# Editing a nanobody against a TusA family sulfurtransferase

The target is a sulfurtransferase TusA family protein from Piscirickettsiaceae.

Target sequence: MPEALEIDATGLKCPMPVIKLQQQVRRCEPGQLLKLLTTDKAAEKDVRSWCRLNRHDFLSIETLSQHQLLTIRVNAKES

Starting nanobody, numbered sequentially along the chain: QVQLVESGGGLVQAGGTLKLSCAASGSTSSIAYMAWYRQAPGKQRELVASIVLPGMIKYADSVKGRFTISKDNAENTLYLRMNSLKPEDTAVYYCKAITMEYDEYEEYWGQGTQVTVSS

Predicted starting complex, target first:
Amino acid sequence: MPEALEIDATGLKCPMPVIKLQQQVRRCEPGQLLKLLTTDKAAEKDVRSWCRLNRHDFLSIETLSQHQLLTIRVNAKES
Amino acid sequence: QVQLVESGGGLVQAGGTLKLSCAASGSTSSIAYMAWYRQAPGKQRELVASIVLPGMIKYADSVKGRFTISKDNAENTLYLRMNSLKPEDTAVYYCKAITMEYDEYEEYWGQGTQVTVSS
Repeated sequence: MPEALEIDATGLKCPMPVIKLQQQVRRCEPGQLLKLLTTDKAAEKDVRSWCRLNRHDFLSIETLSQHQLLTIRVNAKES
Repeated sequence: QVQLVESGGGLVQAGGTLKLSCAASGSTSSIAYMAWYRQAPGKQRELVASIVLPGMIKYADSVKGRFTISKDNAENTLYLRMNSLKPEDTAVYYCKAITMEYDEYEEYWGQGTQVTVSS
């Protein structure tokens, strides 16, 4: 089963959640699932834009009582 | 560990153009984010434009379509090209960088460069 890696970005304001995500993605193989925990609601927009720009998959967002959980799949970099 | 030096500010008539530069030196390989902020007299410092490297760019609504942010990676220099300048753009413009290594980050600011737009 593919395992997901969790990235804790709770308490951090933009742009820090995307920066942490990007740092982890550099160490990931294609196909890796990442779960990013955020509390800054602006982080969702940044992460969606970052995924589109870098051609990764934004799979889902779950709103929990104290945070949001964003799920991303890392894709191979083309070219 | 990172030093930021802004240049390119000055006095310009409304409708004019300026290009700001921010030269970064020191431990620049860990820079993950660079941005331009500005502060007008009596106002809070506000974001003008930013890049999450290598290229996720954002602009404040007030400058969209008029300002362009870019970075020259070979020279480690951040630029802000400002077209169609208005008196409301008058402010001290600051360069910001964030370095990130694993879970440790640091913020750096330049000293600022004055931009004055006459009506």

All structures and binding outcomes described here are computed predictions, not measurements.

## Design 1: P54A, I98V, Y102L

In the starting nanobody, the initial reference, CDR2 residue Pro54 grazes target Gln22. In CDR3, Ile98 rests on target Pro15 and Met16, and Tyr102 makes a backbone hydrogen bond with target Gln23. Shrinking all three gives a design that scores far below the reference. Its placement on the target is uncertain, and no single edit can be blamed.

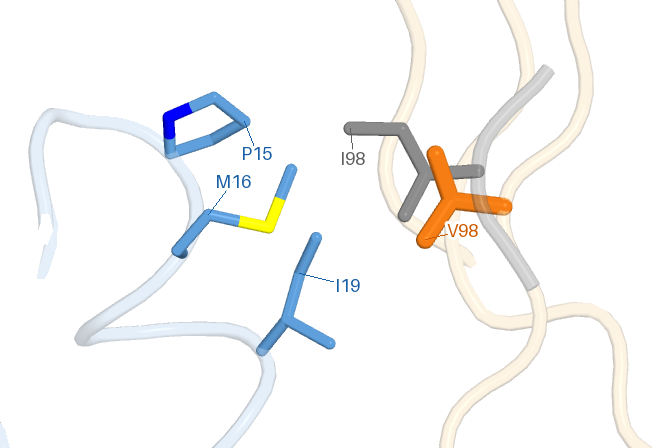
I98V near target Pro15, Met16 and Ile19, with the old side chain gray, the new one orange and target residues blue. Each close-up shows one of several predicted models, with close polar atoms joined by dashes; a bond that most other predictions lack is treated as absent in the text.

## Design 2: M100E

Met100 in CDR3 lies against target Met16, Ile19 and Lys20. Replacing it with glutamate leaves predicted binding about unchanged, and the reference stays. Glu100 leans on target Gln23 instead, while binder Asp103 gains a salt bridge to target Arg27. Binder Ile98 and Tyr105 pick up target Ile19 as Ala32 loses it, so gains and losses may cancel.

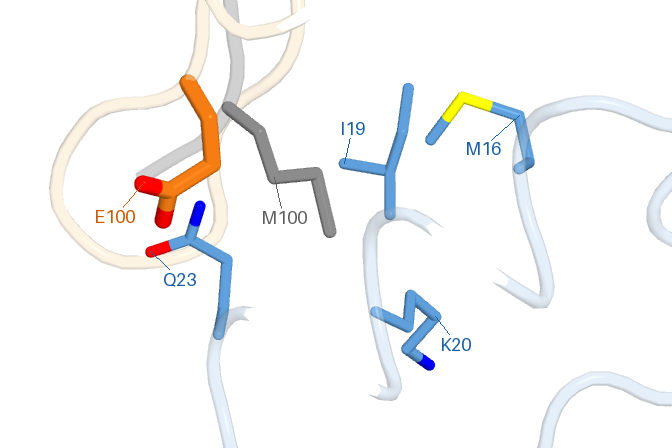
M100E with target Met16, Ile19, Lys20 and Gln23.

## Design 3: Y33W, M56Y, Y105L

Tyr33 in CDR1 covers target Pro15 and Ile19, and Tyr105 in CDR3 touches target Met16. Met56 in CDR2 reaches target Val18, Asp46, Ser49, Trp50 and Leu53. Together, the edits are expected to reduce affinity sharply. No reliable complex emerges. A rigid ring may fit poorly where flexible Met56 sat, but that edit is not tested alone.

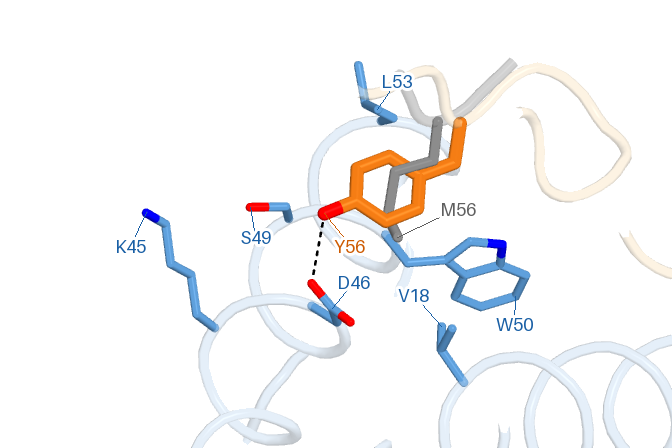
M56Y among target Val18, Asp46, Ser49, Trp50 and Leu53.

## Design 4: V52P, I98D, Y102F

Val52 in CDR2 only skims target Pro15, Val18, Ile19 and Gln22. Ile98 sits on target Pro15 and Met16, and Tyr102 has its backbone bond with target Gln23. This combination is predicted to diminish binding. Pro52 settles on target Pro15 and Ile19, Asp98 keeps only Met16, and Phe102 makes no lasting contact. Binder Leu53 also loses its backbone bond with target Gln22. That loss, or a charge beside a nonpolar patch, could be responsible.

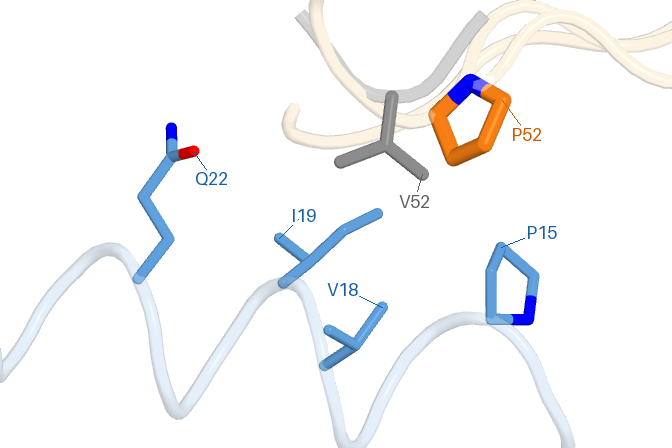
V52P with target Pro15, Val18, Ile19 and Gln22.

## Design 5: V52Y

Tyrosine replaces Val52 and its light contacts with target Pro15, Val18, Ile19 and Gln22. The design scores far below the reference. Tyr52 lies against target Pro15, Val18 and Ile19 and hydrogen-bonds to Asp46, but binder Ala32, Met56 and Ile98 lose their respective contacts with target Ile19, Val18 and Pro15. With these neighbors, the ring seems to displace existing packing.

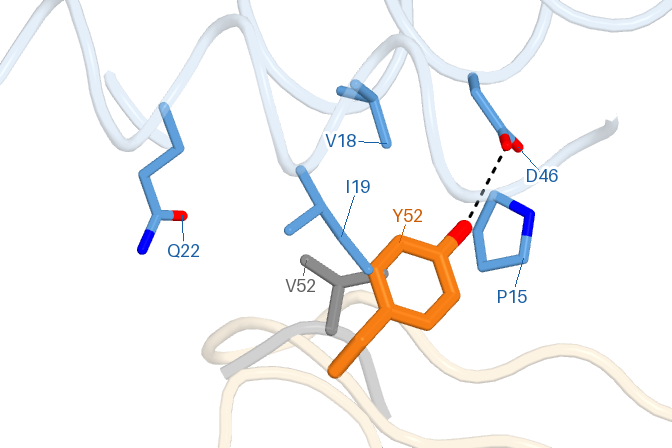
V52Y with target Pro15, Val18, Ile19, Gln22 and Asp46.

## Design 6: P54L

Pro54, just within reach of target Gln22, becomes leucine. A large drop in affinity is expected. Leu54 meets target Gln22 and Trp50, while binder Ala32 slips off target Ile19 and Ile98 off Pro15. In this setting, the added packing apparently fails to pay for the rearrangement.

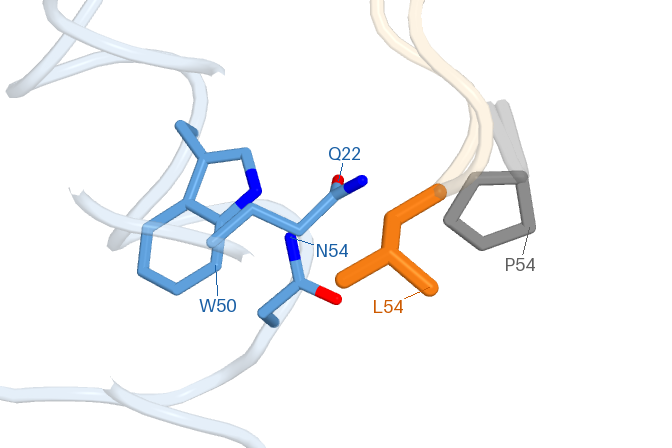
P54L near target Gln22, Trp50 and Asn54.

## Design 7: Y33M

Methionine takes the place of the Tyr33 ring on target Pro15 and Ile19. The edit is predicted to diminish binding greatly, and the nanobody cannot be placed with confidence. Aromatic rings stack well against proline, and a flexible chain probably cannot supply the same flat surface.

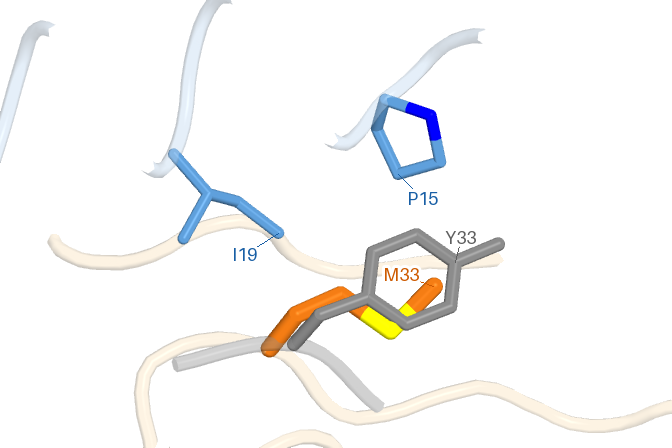
Y33M beside target Pro15 and Ile19.

## Design 8: P54T

Threonine replaces Pro54 at its slight contact with target Gln22. This design scores below the reference. Thr54 hydrogen-bonds to target Gln22 and Trp50, but binder Leu53 loses its backbone bond with Gln22. Binder Ala32 leaves target Ile19, and Ile98 shifts from target Pro15 to Ile19. The new bonds may largely substitute for existing interactions.

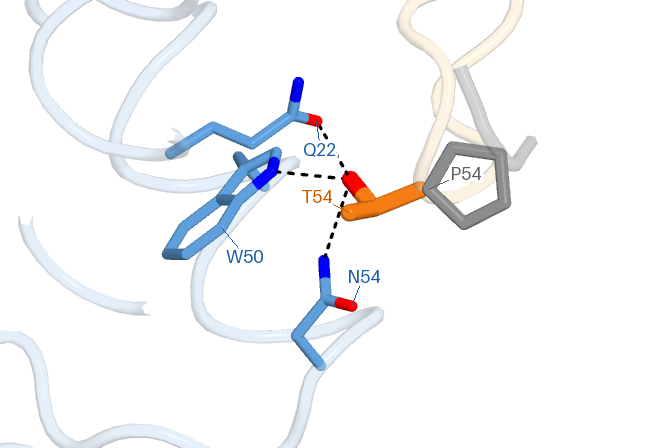
P54T near target Gln22, Trp50 and Asn54.

## Design 9: Y33N, M100R, E101D

Tyr33 covers target Pro15 and Ile19, Met100 touches target Met16, Ile19 and Lys20, and Glu101 in CDR3 brushes target Gln23. The three edits are expected to reduce affinity steeply. No dependable binding arrangement appears. Losing the ring at 33 is a plausible cause, as is placing arginine near target Lys20, but the effects cannot be separated.

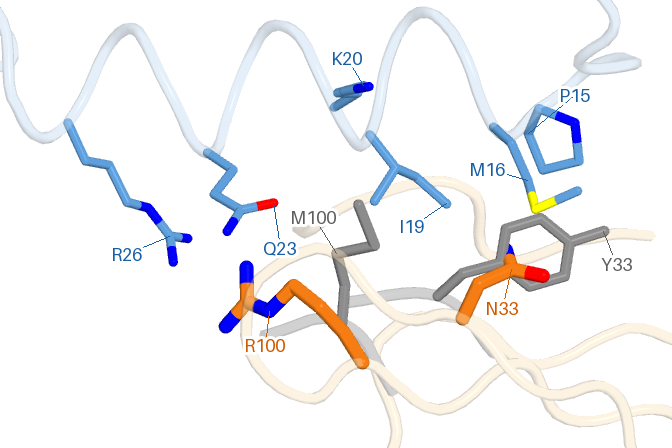
M100R and Y33N with target Pro15, Met16, Ile19, Lys20, Gln23 and Arg26.

## Design 10: L53Q, Y102T, Y105R

Binder Leu53 in CDR2 and Tyr102 make backbone bonds with target Gln22 and Gln23, respectively, and Tyr105 touches target Met16. The edited design falls far below the reference in score. Gln53 bonds to target Trp50 and Asn54 instead, Thr102 only grazes Arg27, and Arg105 stays on Met16. Binder Met56 loses target Ser49, and Ile98 loses Pro15. Giving up both glutamine bonds may contribute.

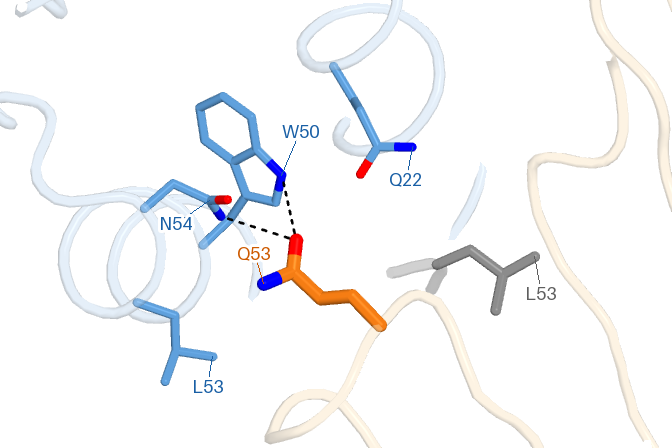
L53Q with target Gln22, Trp50, Leu53 and Asn54.

## Design 11: M56L

Met56, which spans target Val18, Asp46, Ser49, Trp50 and Leu53, becomes leucine. The swap is predicted to diminish binding. Leu56 retains only target Val18 and Asp46, and binder Ile98 loses target Pro15. Methionine's longer, unbranched chain likely follows this surface better.

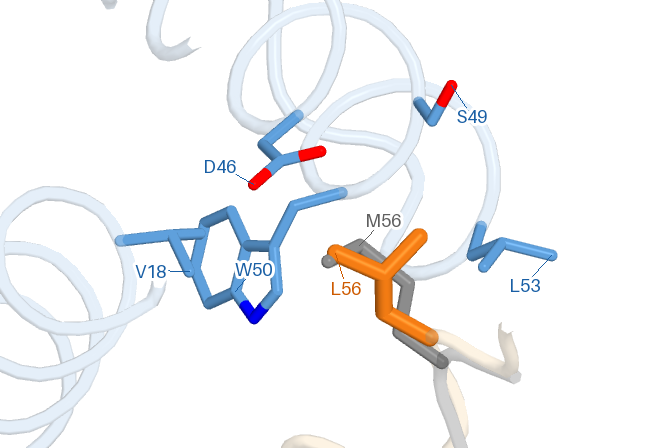
M56L among target Val18, Asp46, Ser49, Trp50 and Leu53.

## Design 12: Y33L

Leucine replaces Tyr33 over target Pro15 and Ile19. The result scores far below the reference, with no trustworthy placement on the target. Taken with Y33M, this suggests that the position needs a broad ring and that hydrophobicity alone is insufficient.

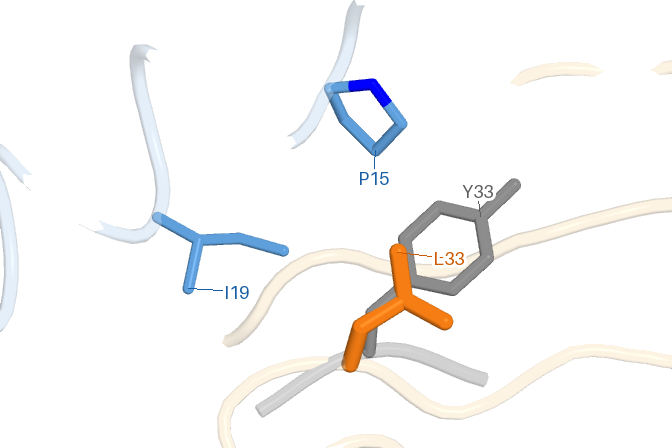
Y33L beside target Pro15 and Ile19.

## Design 13: Y105D

Tyr105, resting on target Met16, becomes aspartate. This is expected to reduce affinity. Asp105 still touches Met16, and binder Ile98 gains target Ile19, so lost contacts do not explain the result. A small charged group is probably a poorer partner for methionine than a ring is.

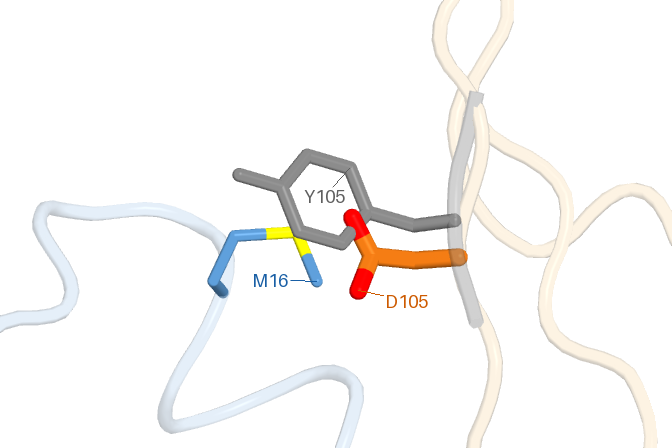
Y105D next to target Met16.

## Design 14: D103E

Asp103 in CDR3, at the fringe of target Lys20 and Gln23, is lengthened to glutamate. The design scores about level with the reference, which is kept. Glu103 forms a salt bridge with target Lys20, and binder Ile98 gains target Ile19. The charge pair may add little because water competes for both partners.

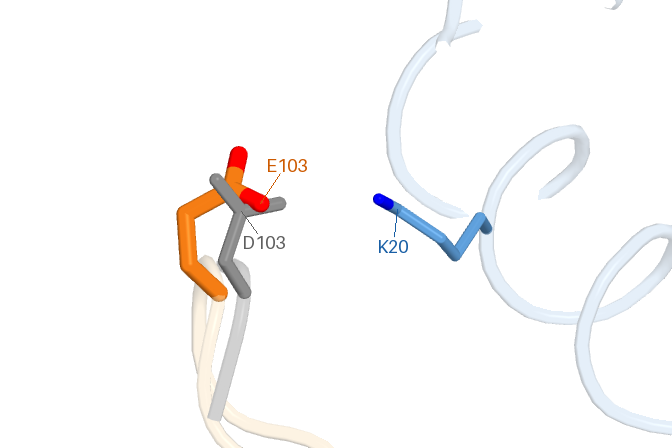
D103E next to target Lys20.

## Design 15: Y33W, P54L, M100E

Tyr33 lies on target Pro15 and Ile19, Pro54 grazes target Gln22, and Met100 touches target Met16, Ile19 and Lys20. Together, these edits are predicted to boost binding, and the design becomes the reference.

Trp33 keeps an aromatic face on target Pro15 and Ile19. Leu54 nestles against target Gln22 and Trp50, with backbone bonds to Gln22 and Asn54. Glu100 hydrogen-bonds to target Gln23 and forms a salt bridge with Arg27. Binder Ala32 leaves target Ile19 for Gln23 and a backbone bond with Gln22, while Ile98 trades target Pro15 for Ile19.

Alone, P54L scores far below the start and M100E about level with it. The edits therefore seem to depend on one another, perhaps through a shared shift in how the loops sit.

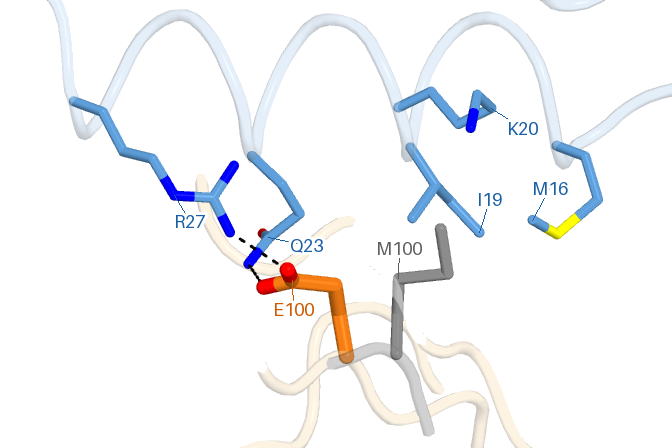
M100E with target Met16, Ile19, Lys20, Gln23 and Arg27.

## Design 16: L53E, E100D, Y105M

In the new reference, binder Leu53 has a backbone bond with target Gln22 and leans on Arg26. Glu100 engages target Gln23 and Arg27, and Tyr105 covers target Met16, Ile19 and Lys20. Changing all three is expected to reduce affinity severely. The complex becomes too uncertain to read. A shorter acid at 100 and a missing ring at 105 are possible causes, though no edit is isolated.

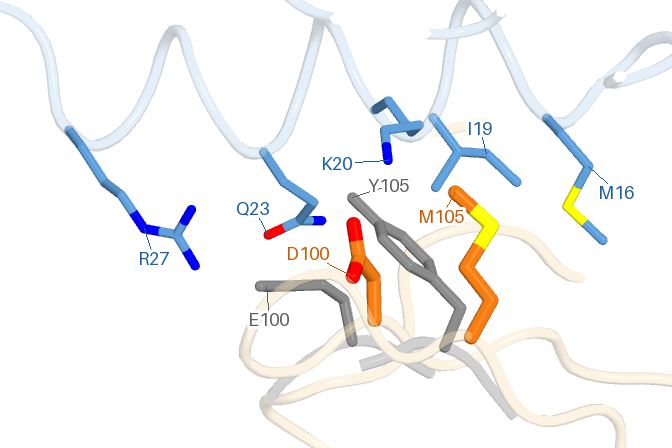
Y105M and E100D with target Met16, Ile19, Lys20, Gln23 and Arg27.

## Design 17: V52L

Val52, which now rests on target Gln22, becomes leucine. The design scores above the reference and replaces it. Leu52 keeps target Gln22 and adds Val18, Ile19 and Trp50. The longer side chain probably fills nonpolar space that valine leaves open in this arrangement.

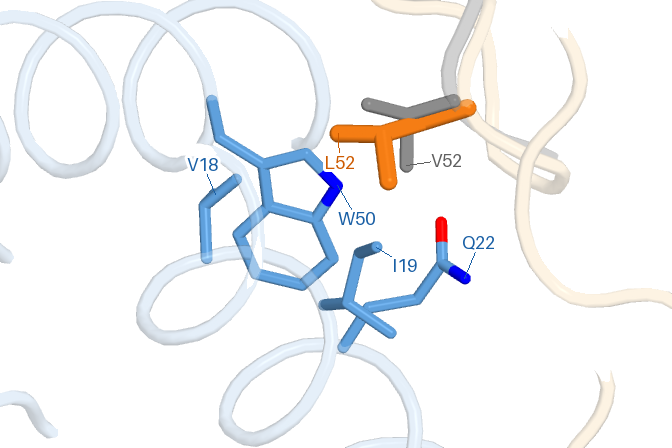
V52L among target Val18, Ile19, Gln22 and Trp50.

## Design 18: A32R, L54I, M56T

Ala32 in CDR1 has a backbone bond with target Gln22 and touches Gln23. Leu54 makes backbone bonds with target Gln22 and Asn54 and lies against Gln22, Arg26 and Trp50. Met56 contacts target Val18, Asp46, Ser49 and Trp50. The edits are predicted to diminish binding heavily, and no credible complex results. Arginine may crowd a close approach, while isoleucine and threonine branch near the backbone and may fit poorly. Their separate effects are unknown.

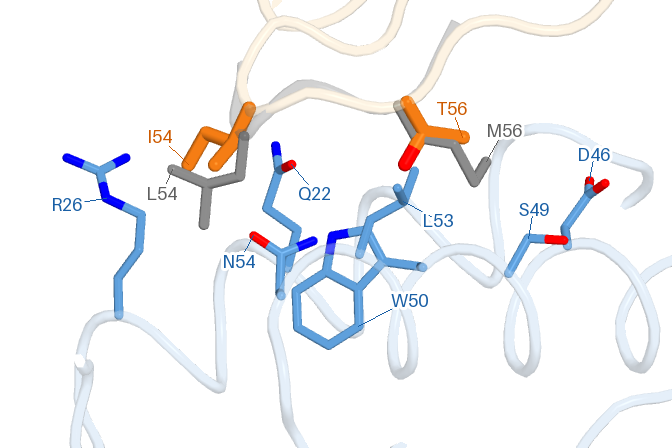
L54I and M56T with target Gln22, Arg26, Asp46, Ser49, Trp50 and Asn54.

## Design 19: L52Y

Tyrosine replaces Leu52, which touches target Val18, Ile19, Gln22 and Trp50. The edit is expected to enhance affinity, making this design the reference. Tyr52 lies across target Pro15, Val18 and Ile19, although binder Leu54 loses its backbone bond with target Asn54. Tyrosine touches the same three residues in Design 5, which scores far below the start. The edits at 33, 54 and 100 presumably let the ring fit without the earlier cost to its neighbors.

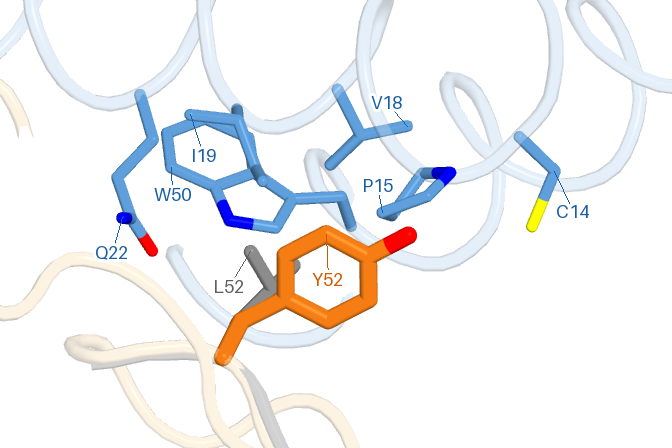
L52Y with target Pro15, Val18, Ile19, Gln22 and Trp50.

## The resulting nanobody

Design 19 is the best overall, carrying Y33W, V52Y, P54L and M100E. It scores far above the start, and its interface is predicted with confidence.

Final sequence: QVQLVESGGGLVQAGGTLKLSCAASGSTSSIAWMAWYRQAPGKQRELVASIYLLGMIKYADSVKGRFTISKDNAENTLYLRMNSLKPEDTAVYYCKAITEEYDEYEEYWGQGTQVTVSS

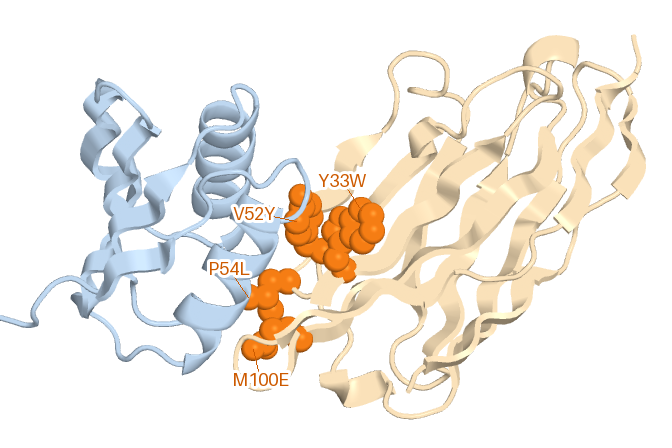
The final complex, with the target pale blue, the binder pale orange and side chains that differ from the start as orange spheres.

## What this target wants from a binder

The predictions favor broad nonpolar cover for target Pro15, Met16, Val18 and Ile19, supplied by binder Trp33, Tyr52, Ile98 and Tyr105. Position 33 appears to need an aromatic ring, and position 52 rewards a larger side chain once Trp33, Leu54 and Glu100 are present.

Target Gln22 is a polar anchor, making backbone hydrogen bonds with binder Ala32, Leu53 and Leu54. The two leucines also lie against target Arg26, and Leu54 reaches Trp50. Flexible methionine is favored at binder position 56, against target Asp46, Ser49 and Trp50.

Complementary charges complete the modelled interface. Binder Lys58 pairs with target Asp46, Asp103 with Lys20, and Glu100 with Arg27 while also bonding to Gln23. An added salt bridge alone, however, brings no clear predicted gain.

The predictions disfavor nonaromatic residues at 33, leucine at 56 and aspartate at 105. They also disfavor installing Tyr52 or Leu54 alone in the starting nanobody, since both score well only alongside other edits.